The binder covers a patch of its target where a helix lies beside a set of strands, with hydrophobic and charged side chains close together. The target is a hydantoinase B/oxoprolinase domain-containing protein from an unclassified Mesorhizobium, and the sequence may be just one domain of it. The binder is a nanobody, numbered sequentially along its chain.

Target: MPGVPDEVIRACHDAIESAAAPFGATRVRVSSAGLVRQLSRDTISAPVEVSIDYVRQGSVETRQAPIKCELNATGSVIGLT

Starting nanobody: EVQLVESGGGLVQPGGSLRLSCAASGFAIILGSMAWFRQAPGKEREFVAESRVPGGTNYGASVVGRFTMSRDDSKNTVYLQMNSLRAEDTAVYYCAARTGLGGRGRFDYWGQGTLVTVSS

Folding the sequences together gives this model.
């Protein structure tokens, strides 16, 4: 679903990948799930749909969930809720 | 801020069943581990179940075979299905979360608890 700009999707993807890597994530897919919301003067919330492949001992566990990706004024991700 | 809210506790007869829920906010559970603990009056807190991502679900010895923990990542919620309940299962049941950064194998966030009473 269009609504989240590509640059925000990329930032969210990278942040989610970093957060999930310690748990064995091998593939993270992020797409827009709606319109960006302004939370404050300096903060936005980007709704995304996330699919994560986790690998453990030769099997793959795929999990999907909506996440709200929060960014500051410089475009850095400051929250994954 | 991370918040965990348990629900579903109540009074049930021995041999009965009950399902607990824990709704999480401020933290996406797809990115961490969730657990259930319980504490009976005058006793130390006891591990009940943990659902890791990845790694499946682990159970405490006193509940294995009777309790089933599950998670719904899209609803940011975990569940504890409790079957074949016994008087010794009477306790306050707590939901807990581990976010990775908050502790090396420790649970950083806890709910307020929900009371389960098993009594004839």
């Amino acid at each position: 679903m269009p609504g989240v700009p590509d640059e925000v999707i990329r930032a969210c993807h990278d942040a989610i990948e970093s957060a999930a890597a310690p748990f064995g994530a091998t593939r993270v897919r992020v797409s827009s799930a709606g319109l960006v919301r302004q939370l404050s003067r300096d903060t936005i919330s980007a709704p995304v749909e996330v699919s994560i492949d986790y690998v453990r001992q030769g099997s793959v566990e795929t999990r999907q969930a909506p996440i709200k990706c929060e960014l500051n004024a410089t475009g850095s991700v400051i929250g994954l809720t | 801020e991370v918040q965990l809210v348990e629900s579903g506790g109540g009074l049930v007869q021995p041999g009965g069943s009950l399902r607990l829920s824990c709704a999480a906010s401020g933290f996406a559970i797809i990115l961490g581990s969730m657990a259930w603990f319980r504490q009976a009056p005058g006793k130390e807190r006891e591990f009940v179940a943990e659902s890791r991502v990845p790694g499946g679900t682990n159970y405490g010895a006193s509940v294995v075979g009777r309790f089933t923990m599950s998670r719904d990542d899209s609803k940011n919620t975990v569940y504890l299905q409790m079957n074949s309940l016994r008087a010794e299962d009477t306790a306050v049941y707590y939901c807990a979360a581990r976010t990775g950064l908050g502790g090396r194998g420790r649970f950083d966030y806890w709910g307020q608890g929900t009371l389960v009473t098993v009594s004839s």

Every structure here, and every verdict on whether binding rises, falls or holds, comes from computation rather than measurement. Mutations are always in the binder. Each mutant is built from and compared with the reference, the best design so far, which is initially the starting nanobody.

## Mutant 1

Binder Pro54, in CDR2, rests against target Phe23, Tyr54 and Arg56. Its neighbor Gly55 grazes target Arg56 and Glu61, while Gly26 in CDR1 brushes target Thr81. What do G26L, P54N and G55S do together?

Result: Predicted binding is much weaker, and the mutant cannot be placed reliably on the target. Asparagine is polar and lacks proline's rigid ring, so P54N may cost both packing and loop shape, although either glycine mutation could contribute.

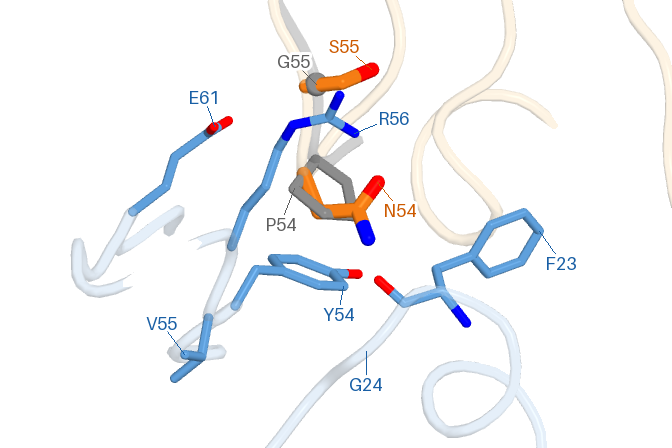
P54N and G55S on the reference pose near target Phe23, Tyr54, Arg56 and Glu61, with old side chains gray, new ones orange and target residues blue. These views use one predicted model apiece and draw its polar contacts as dashes; the text counts only contacts that most of the models share.

## Mutant 2

Binder Ile30 nestles among target Ile52, Arg63, Gln64, Ala65 and Ile67, and makes a backbone hydrogen bond to target Tyr54. Gly55 skims target Arg56 and Glu61, and Gly100 in CDR3 skims target Phe23. How does the nanobody respond to I30T, G55F and G100V?

Result: The mutations are expected to reduce affinity sharply, and no dependable complex emerges. Threonine keeps isoleucine's branching but is smaller and polar, probably a poor match for this largely hydrophobic site. The larger residues replacing the glycines may matter too.

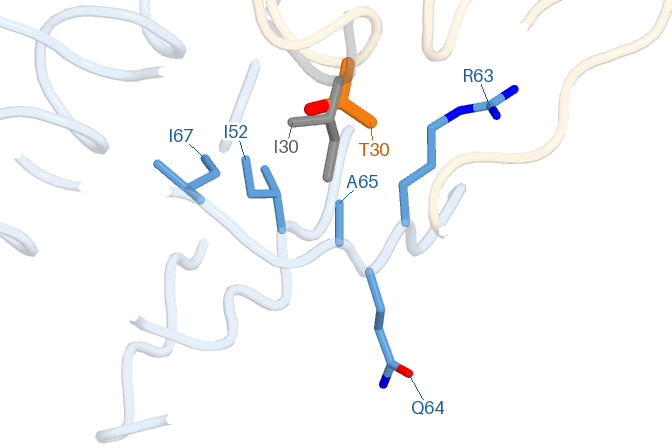
I30T on the reference pose, among target Ile52, Arg63, Ala65 and Ile67.

## Mutant 3

Binder Ile30 sits between target Ile52 and Ile67, and binder Pro54 lies against target Phe23, Tyr54 and Arg56. What follows from I30L with P54R?

Result: This mutant is predicted to bind worse, with an uncertain position on the target. Leucine has isoleucine's volume but branches differently, which may spoil the fit. The new arginine could also be repelled by target Arg56.

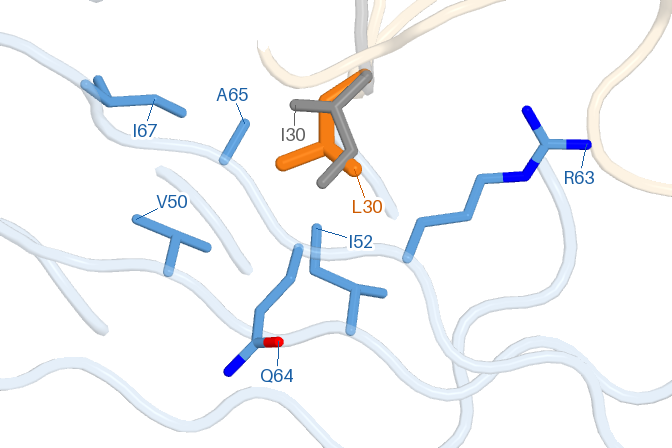
I30L beside target Val50, Ile52, Arg63 and Ile67.

## Mutant 4

In CDR1, Leu31 contacts target Ile67 and Leu80. Phe27 only grazes target Leu80 and Thr81, and Gly32 grazes target Phe23. Where do F27S, L31I and G32R take the design?

Result: The mutant is expected to be a far weaker binder, and its docking is unresolved. Isoleucine may not reach where leucine does, and arginine brings bulk and charge toward an aromatic ring. Phe27 may also support the loop from within.

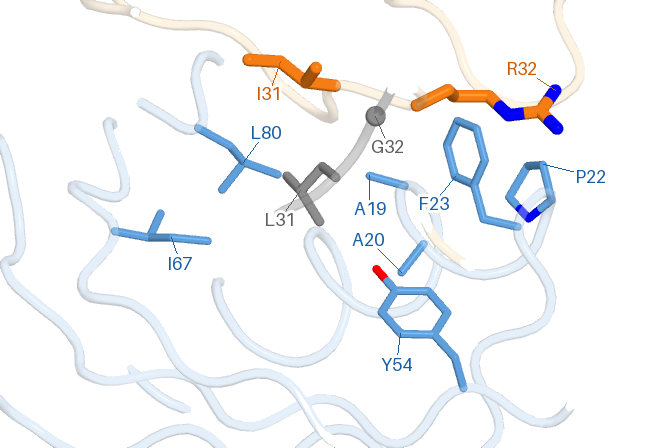
L31I and G32R on the reference pose, near target Phe23, Ile67 and Leu80.

## Mutant 5

Binder Val53 leans on target Tyr54 and Arg63, next to binder Pro54 on target Phe23, Tyr54 and Arg56. Gly26 just reaches target Thr81. What is the effect of G26H, V53W and P54Q?

Result: They are predicted to diminish binding greatly, leaving no trustworthy arrangement of the two proteins. Tryptophan and glutamine replace a compact pair and may crowd the CDR2 contact, though G26H cannot be excluded.

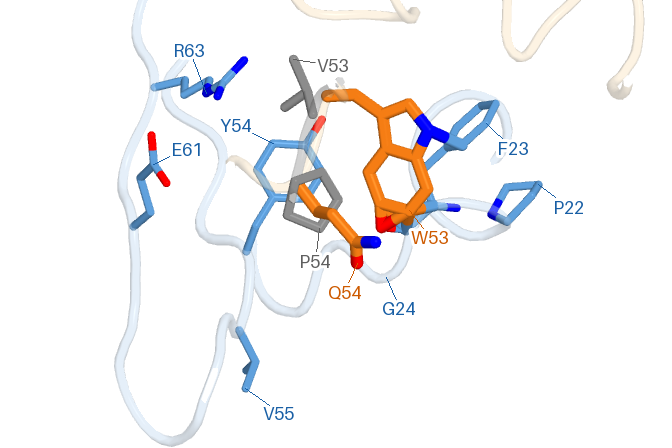
V53W and P54Q near target Phe23, Tyr54, Glu61 and Arg63.

## Mutant 6

Binder Arg52 lies close to a like charge, target Arg56. Binder Ile30 supplies side-chain packing on the target strands and a backbone hydrogen bond to target Tyr54. How do I30P and R52Y fare?

Result: Predicted binding is far weaker, with no well-defined pose. Tyrosine removes a potential repulsion, but proline offers less side chain than isoleucine and has no backbone NH to donate. Any electrostatic gain is plausibly outweighed by disruption of CDR1.

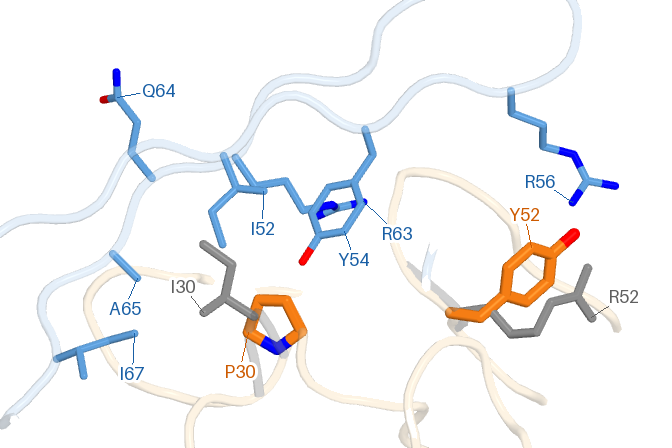
I30P and R52Y on the reference pose, near target Ile52, Tyr54, Arg56 and Ile67.

## Mutant 7

Three binder glycines make glancing contacts: Gly26 with target Thr81, Gly55 with target Arg56 and Glu61, and Gly100 with target Phe23. What happens when G26Y, G55R and G100A give them side chains?

Result: The mutant is predicted to bind much worse, and its placement is unreliable. Such light contacts explain little. Glycine can adopt backbone angles that other residues resist, so one of these loops may lose its shape.

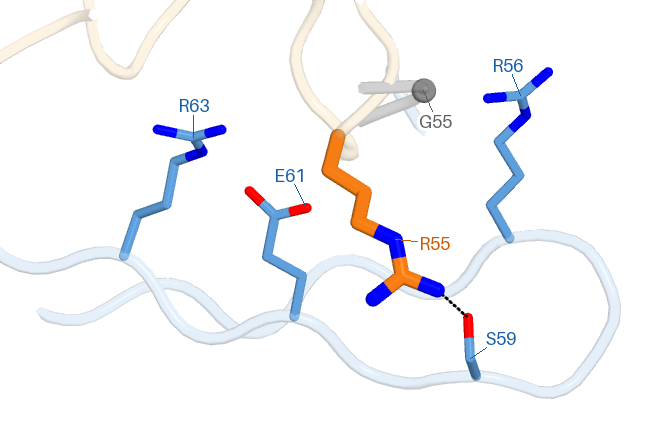
G55R near target Arg56, Ser59, Glu61 and Arg63.

## Mutant 8

Binder Val53 contacts target Tyr54 and Arg63, while binder Gly100 hardly meets target Phe23. What comes of V53P with G100K?

Result: The pair is expected to enhance affinity, and this mutant becomes the reference. Pro53 keeps valine's partners, and Lys100 still only brushes target Phe23. Binder Leu101 now settles on target Pro22 and Phe23, while binder Pro54 leaves Phe23. A stiffer CDR2 or a repositioned CDR3 could explain the gain, but the mutations are not tested separately.

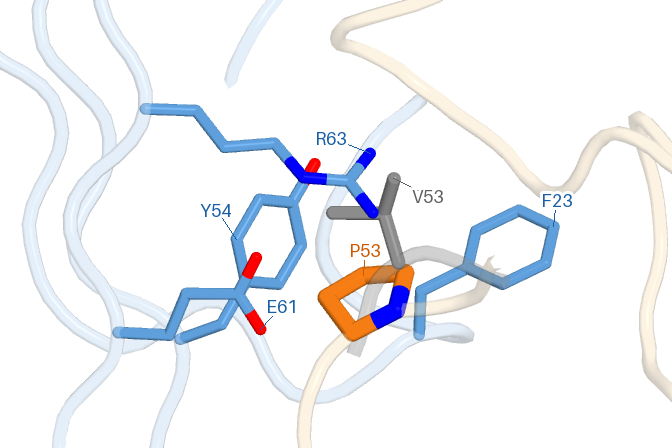
V53P near target Phe23, Tyr54, Glu61 and Arg63.

## Mutant 9

Binder Leu101 now covers target Pro22 and Phe23. Ser33 grazes that same phenylalanine, and Asp108 has no lasting contact with the target. What do S33I, L101A and D108A bring?

Result: Predicted binding is much weaker, and the complex is poorly defined. The combination may unsettle the loops around target Phe23, but the contacts do not single out any one mutation.

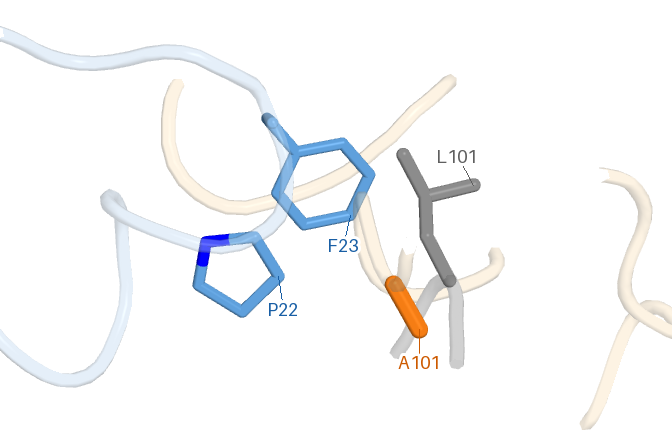
L101A on the reference pose, beside target Pro22 and Phe23.

## Mutant 10

In this reference, binder Pro54 rests on target Val55 and Arg56. Gly26 skims target Leu80 and Thr81, and Lys100 skims target Phe23. How do G26T, P54W and K100L change things?

Result: They are expected to reduce affinity substantially, and no convincing pose appears. Tryptophan and leucine offer hydrophobic surface, but that helps only where it fits. The large indole may be a poor substitute for proline's compact ring.

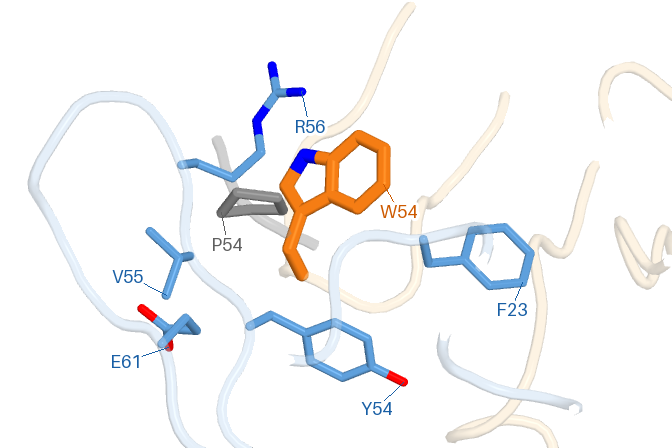
P54W near target Tyr54, Val55, Arg56 and Glu61.

## Mutant 11

Binder Lys100 has only a marginal contact with target Phe23, and Asp108 has no persistent partner on the target. What happens when K100E and D108A rearrange the charges of CDR3?

Result: This is expected to be a much weaker binder, with no reliable docking. Neither old residue makes a salt bridge to the target, so the interface offers no direct explanation. The charge changes may alter the loop itself.

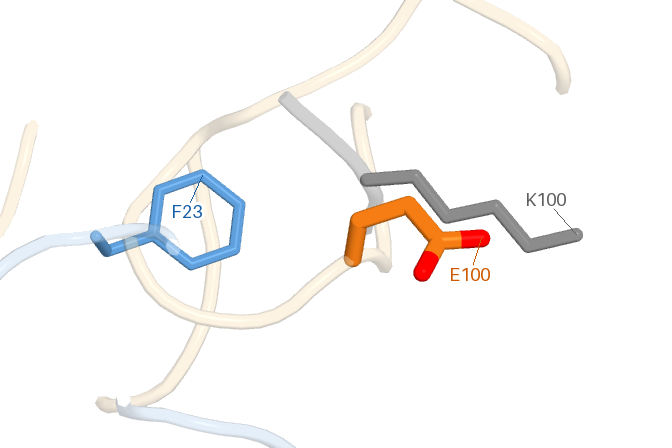
K100E on the reference pose, next to target Phe23.

## Mutant 12

Binder Ile30 fills its site by target Ile52 and Ile67, Gly32 now makes a backbone hydrogen bond to target Arg63, and Leu101 lies on target Pro22 and Phe23. What should we expect from I30V, G32P and L101I?

Result: The mutant is predicted to bind far worse, and its orientation is uncertain. Valine may underfill the Ile30 site, while proline may bend the backbone away from target Arg63. The part played by L101I is unknown.

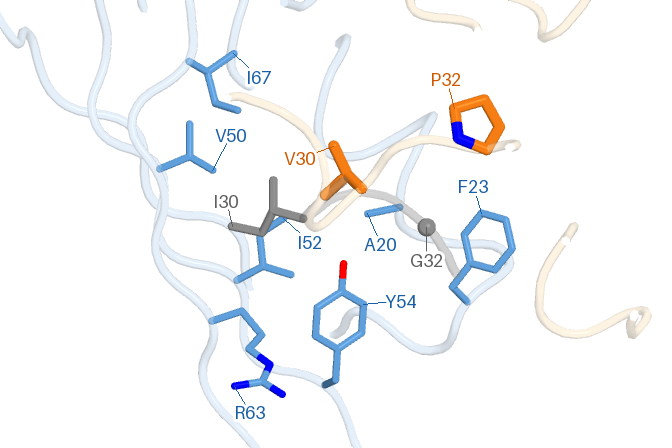
I30V and G32P near target Phe23, Ile52, Arg63 and Ile67.

## Mutant 13

Binder Gly56 makes no consistent target contact, and Lys100 just brushes target Phe23. What is the outcome of G56T with K100E?

Result: Predicted binding drops steeply, again without a settled pose. Mutants 11 and 13 share K100E, which suggests that glutamate is unwelcome beside the hydrophobic Phe23, although both carry a second mutation.

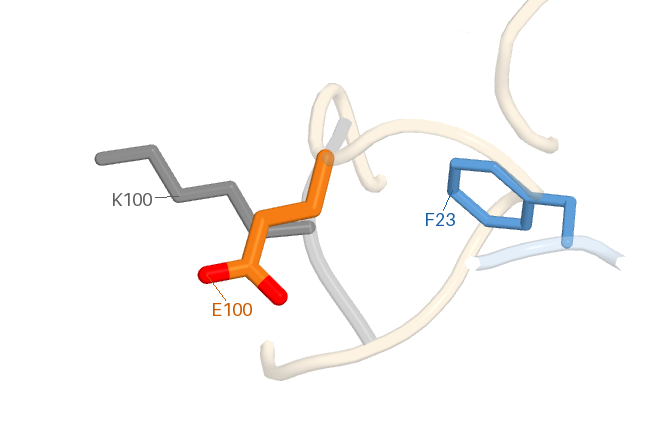
K100E overlaid on the reference pose by target Phe23.

## Mutant 14

Binder Leu31 meets target Ile67 and Leu80, Pro54 meets target Val55 and Arg56, and Arg98 lies against target Phe23. What do L31W, P54W and R98V do to these contacts?

Result: They are predicted to diminish binding severely, and the model finds no secure placement. Two tryptophans may be too bulky for sites occupied by leucine and proline, and valine probably lacks arginine's reach toward target Phe23.

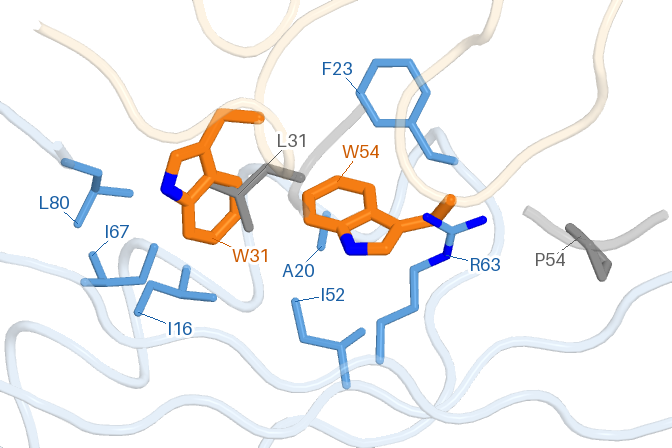
L31W and P54W with target Ile16, Phe23, Arg63, Ile67 and Leu80.

## Mutant 15

Binder Ser33 grazes target Phe23, Gly56 has no regular target partner, and Leu101 rests on target Pro22 and Phe23. How does the combination S33I, G56T and L101A fare?

Result: It is predicted to boost binding greatly and becomes the reference. Ile33 now presses on target Phe23, Ala101 keeps leucine's partners, and Thr56 stays clear of the target. Binder Leu31 gains target Ala19 and Ala20, and binder Pro54 gains a backbone hydrogen bond to target Arg63.

Meanwhile, binder Ile30 loses its hydrogen bond to target Tyr54, and binder Pro53 and Arg71 no longer engage target Arg63, which removes a close pairing of positive charges. Better hydrophobic packing along the helix is a plausible reason for the gain. Yet mutant 9 also has S33I and L101A, with D108A in place of G56T, so their effect evidently depends on their company.

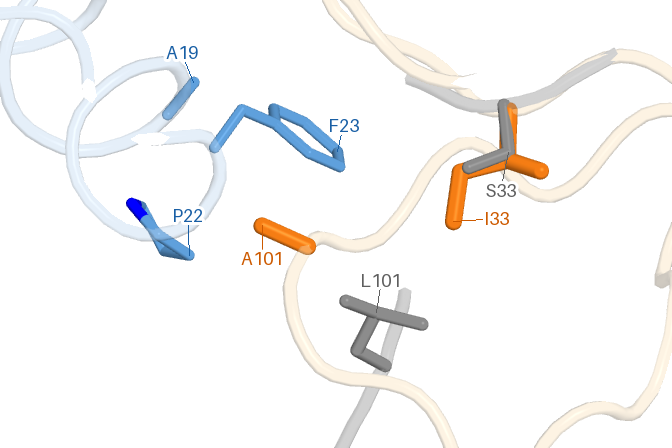
S33I and L101A near target Ala19, Pro22 and Phe23, with the earlier binder laid onto the mutant's pose.

## Mutant 16

Binder Arg52 now only skims target Phe23, and neither Lys100 nor Asp108 holds a steady target contact. What follows from R52K, K100A and D108A?

Result: Predicted binding is stronger, and this mutant becomes the reference. Ala100 takes over the contact with target Pro22 and Phe23 from Ala101, while Lys52 and Ala108 stay off the target. A small nonpolar residue may let CDR3 sit snugly on the helix, though the credit cannot be divided. Context matters again, since Ala100 appears in mutant 7 and Ala108 in mutants 9 and 11, all predicted to bind far worse than their references.

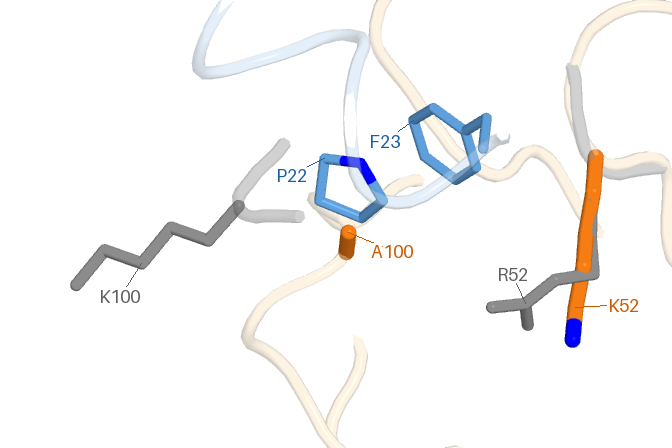
K100A and R52K with target Pro22 and Phe23, the earlier binder laid onto the mutant's pose.

## Mutant 17

Binder Pro53 now rests on target Phe23. Gly32 brushes the same ring, and Gly26 brushes target Thr81. What do G26T, G32F and P53D achieve?

Result: The mutant is expected to be a far weaker binder. Asp53 trades the Phe23 contact for a backbone hydrogen bond to target Arg63, while Thr26 and Phe32 remain marginal. Binder Leu31 loses target Ile16 and Ala20, binder Pro54 exchanges target Arg56 for Glu61, and binder Arg71 returns to target Arg63. The new bond probably cannot repay the lost packing and renewed repulsion.

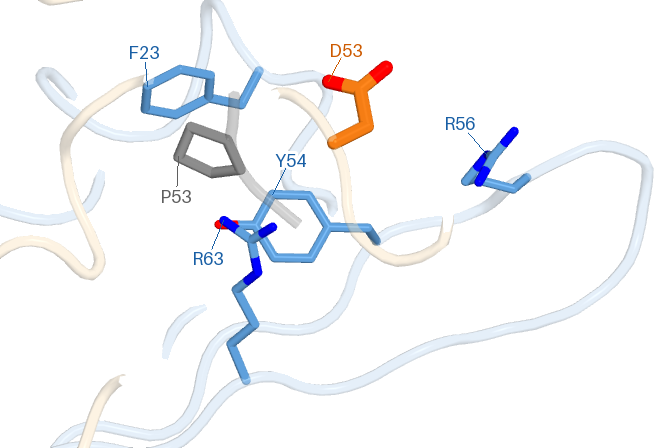
P53D near target Phe23, Tyr54, Arg56 and Arg63.

## Mutant 18

Binder Pro54 contacts target Tyr54, Arg56 and Arg63, with a backbone hydrogen bond to Arg63. Ala100 sits on target Pro22 and Phe23. What happens with P54S and A100Q?

Result: The pair is expected to reduce affinity greatly. Ser54 retains only target Tyr54, and Gln100 merely grazes target Phe23. The nanobody shifts, and its Leu31 loses target Ile16 and Ile67. Polar replacements for these compact residues appear to loosen the fit even at a distance.

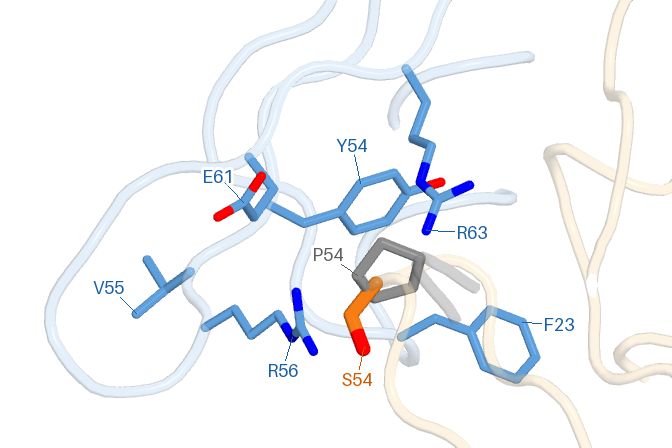
P54S near target Tyr54, Arg56, Glu61 and Arg63.

## Mutant 19

Binder Ala28 contacts target Ile67 and Thr81, Ile30 spans target Ile52, Arg63, Gln64, Ala65 and Ile67, and Ala100 meets target Pro22 and Phe23. How do A28T, I30V and A100L fare?

Result: Predicted binding is much weaker. Thr28 loses target Ile67, and Val30 keeps only target Ala65 and Ile67. Leu100 holds the same partners as alanine, so the loss more likely arises in CDR1, where valine seems too short to span the site.

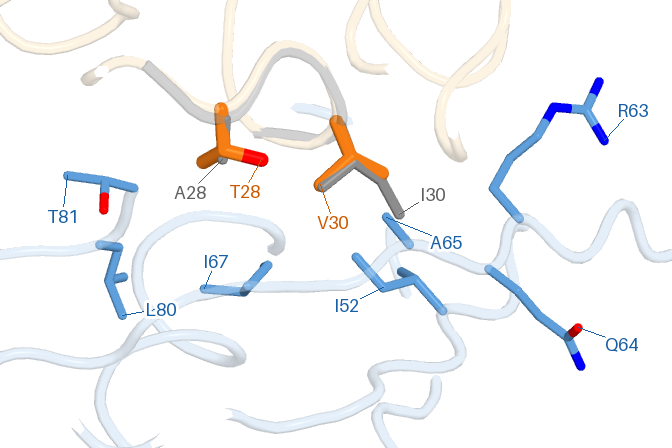
I30V and A28T near target Ile52, Ala65, Ile67 and Thr81.

## What this target wants

The best design is mutant 16, which is predicted to bind far better than the start and has a confidently modelled interface. It carries S33I, R52K, V53P, G56T, G100A, L101A and D108A.

Final nanobody: EVQLVESGGGLVQPGGSLRLSCAASGFAIILGIMAWFRQAPGKEREFVAESKPPGTTNYGASVVGRFTMSRDDSKNTVYLQMNSLRAEDTAVYYCAARTAAGGRGRFAYWGQGTLVTVSS

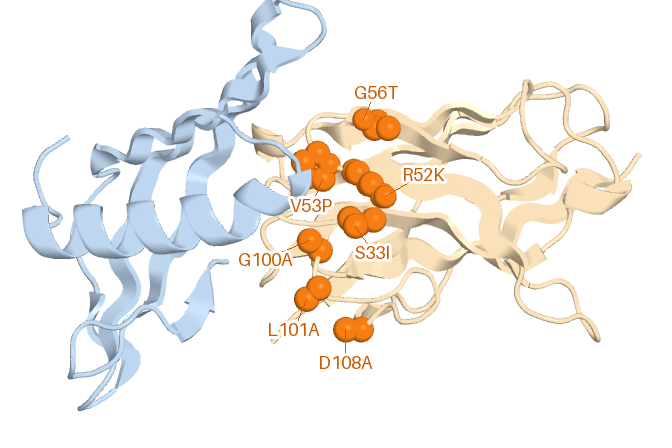
The whole final complex, with the target pale blue, the binder pale orange and side chains that differ from the start as orange spheres.

The predictions favor an aliphatic CDR1 that bridges the target's strands and helix. Binder Ile30 spans target Ile52, Arg63, Gln64, Ala65 and Ile67. Binder Leu31 reaches target Ile16, Ala19, Ala20, Ile67 and Leu80, with the small binder Ala28 alongside on target Ile67 and Thr81.

They also favor nonpolar side chains around target Phe23, supplied by binder Ile33, Pro53 and Ala100, with Ala100 covering target Pro22 too. Binder Pro54 fits against target Tyr54, Arg56 and Arg63. Backbone hydrogen bonds from binder Pro54 to target Arg63, and from framework Ser74 to target Gln64, complete the interface.

The predictions argue against replacing binder Ile30, Leu31 or Pro54, even with similar residues, and against putting acidic residues beside target Phe23 or positive charges close to target Arg63. Every mutant that replaces binder Gly26, Gly32 or Gly55 is also predicted to bind worse. Because all the mutations come in groups, these preferences are inferences, and they apply most safely to this pose and these loops.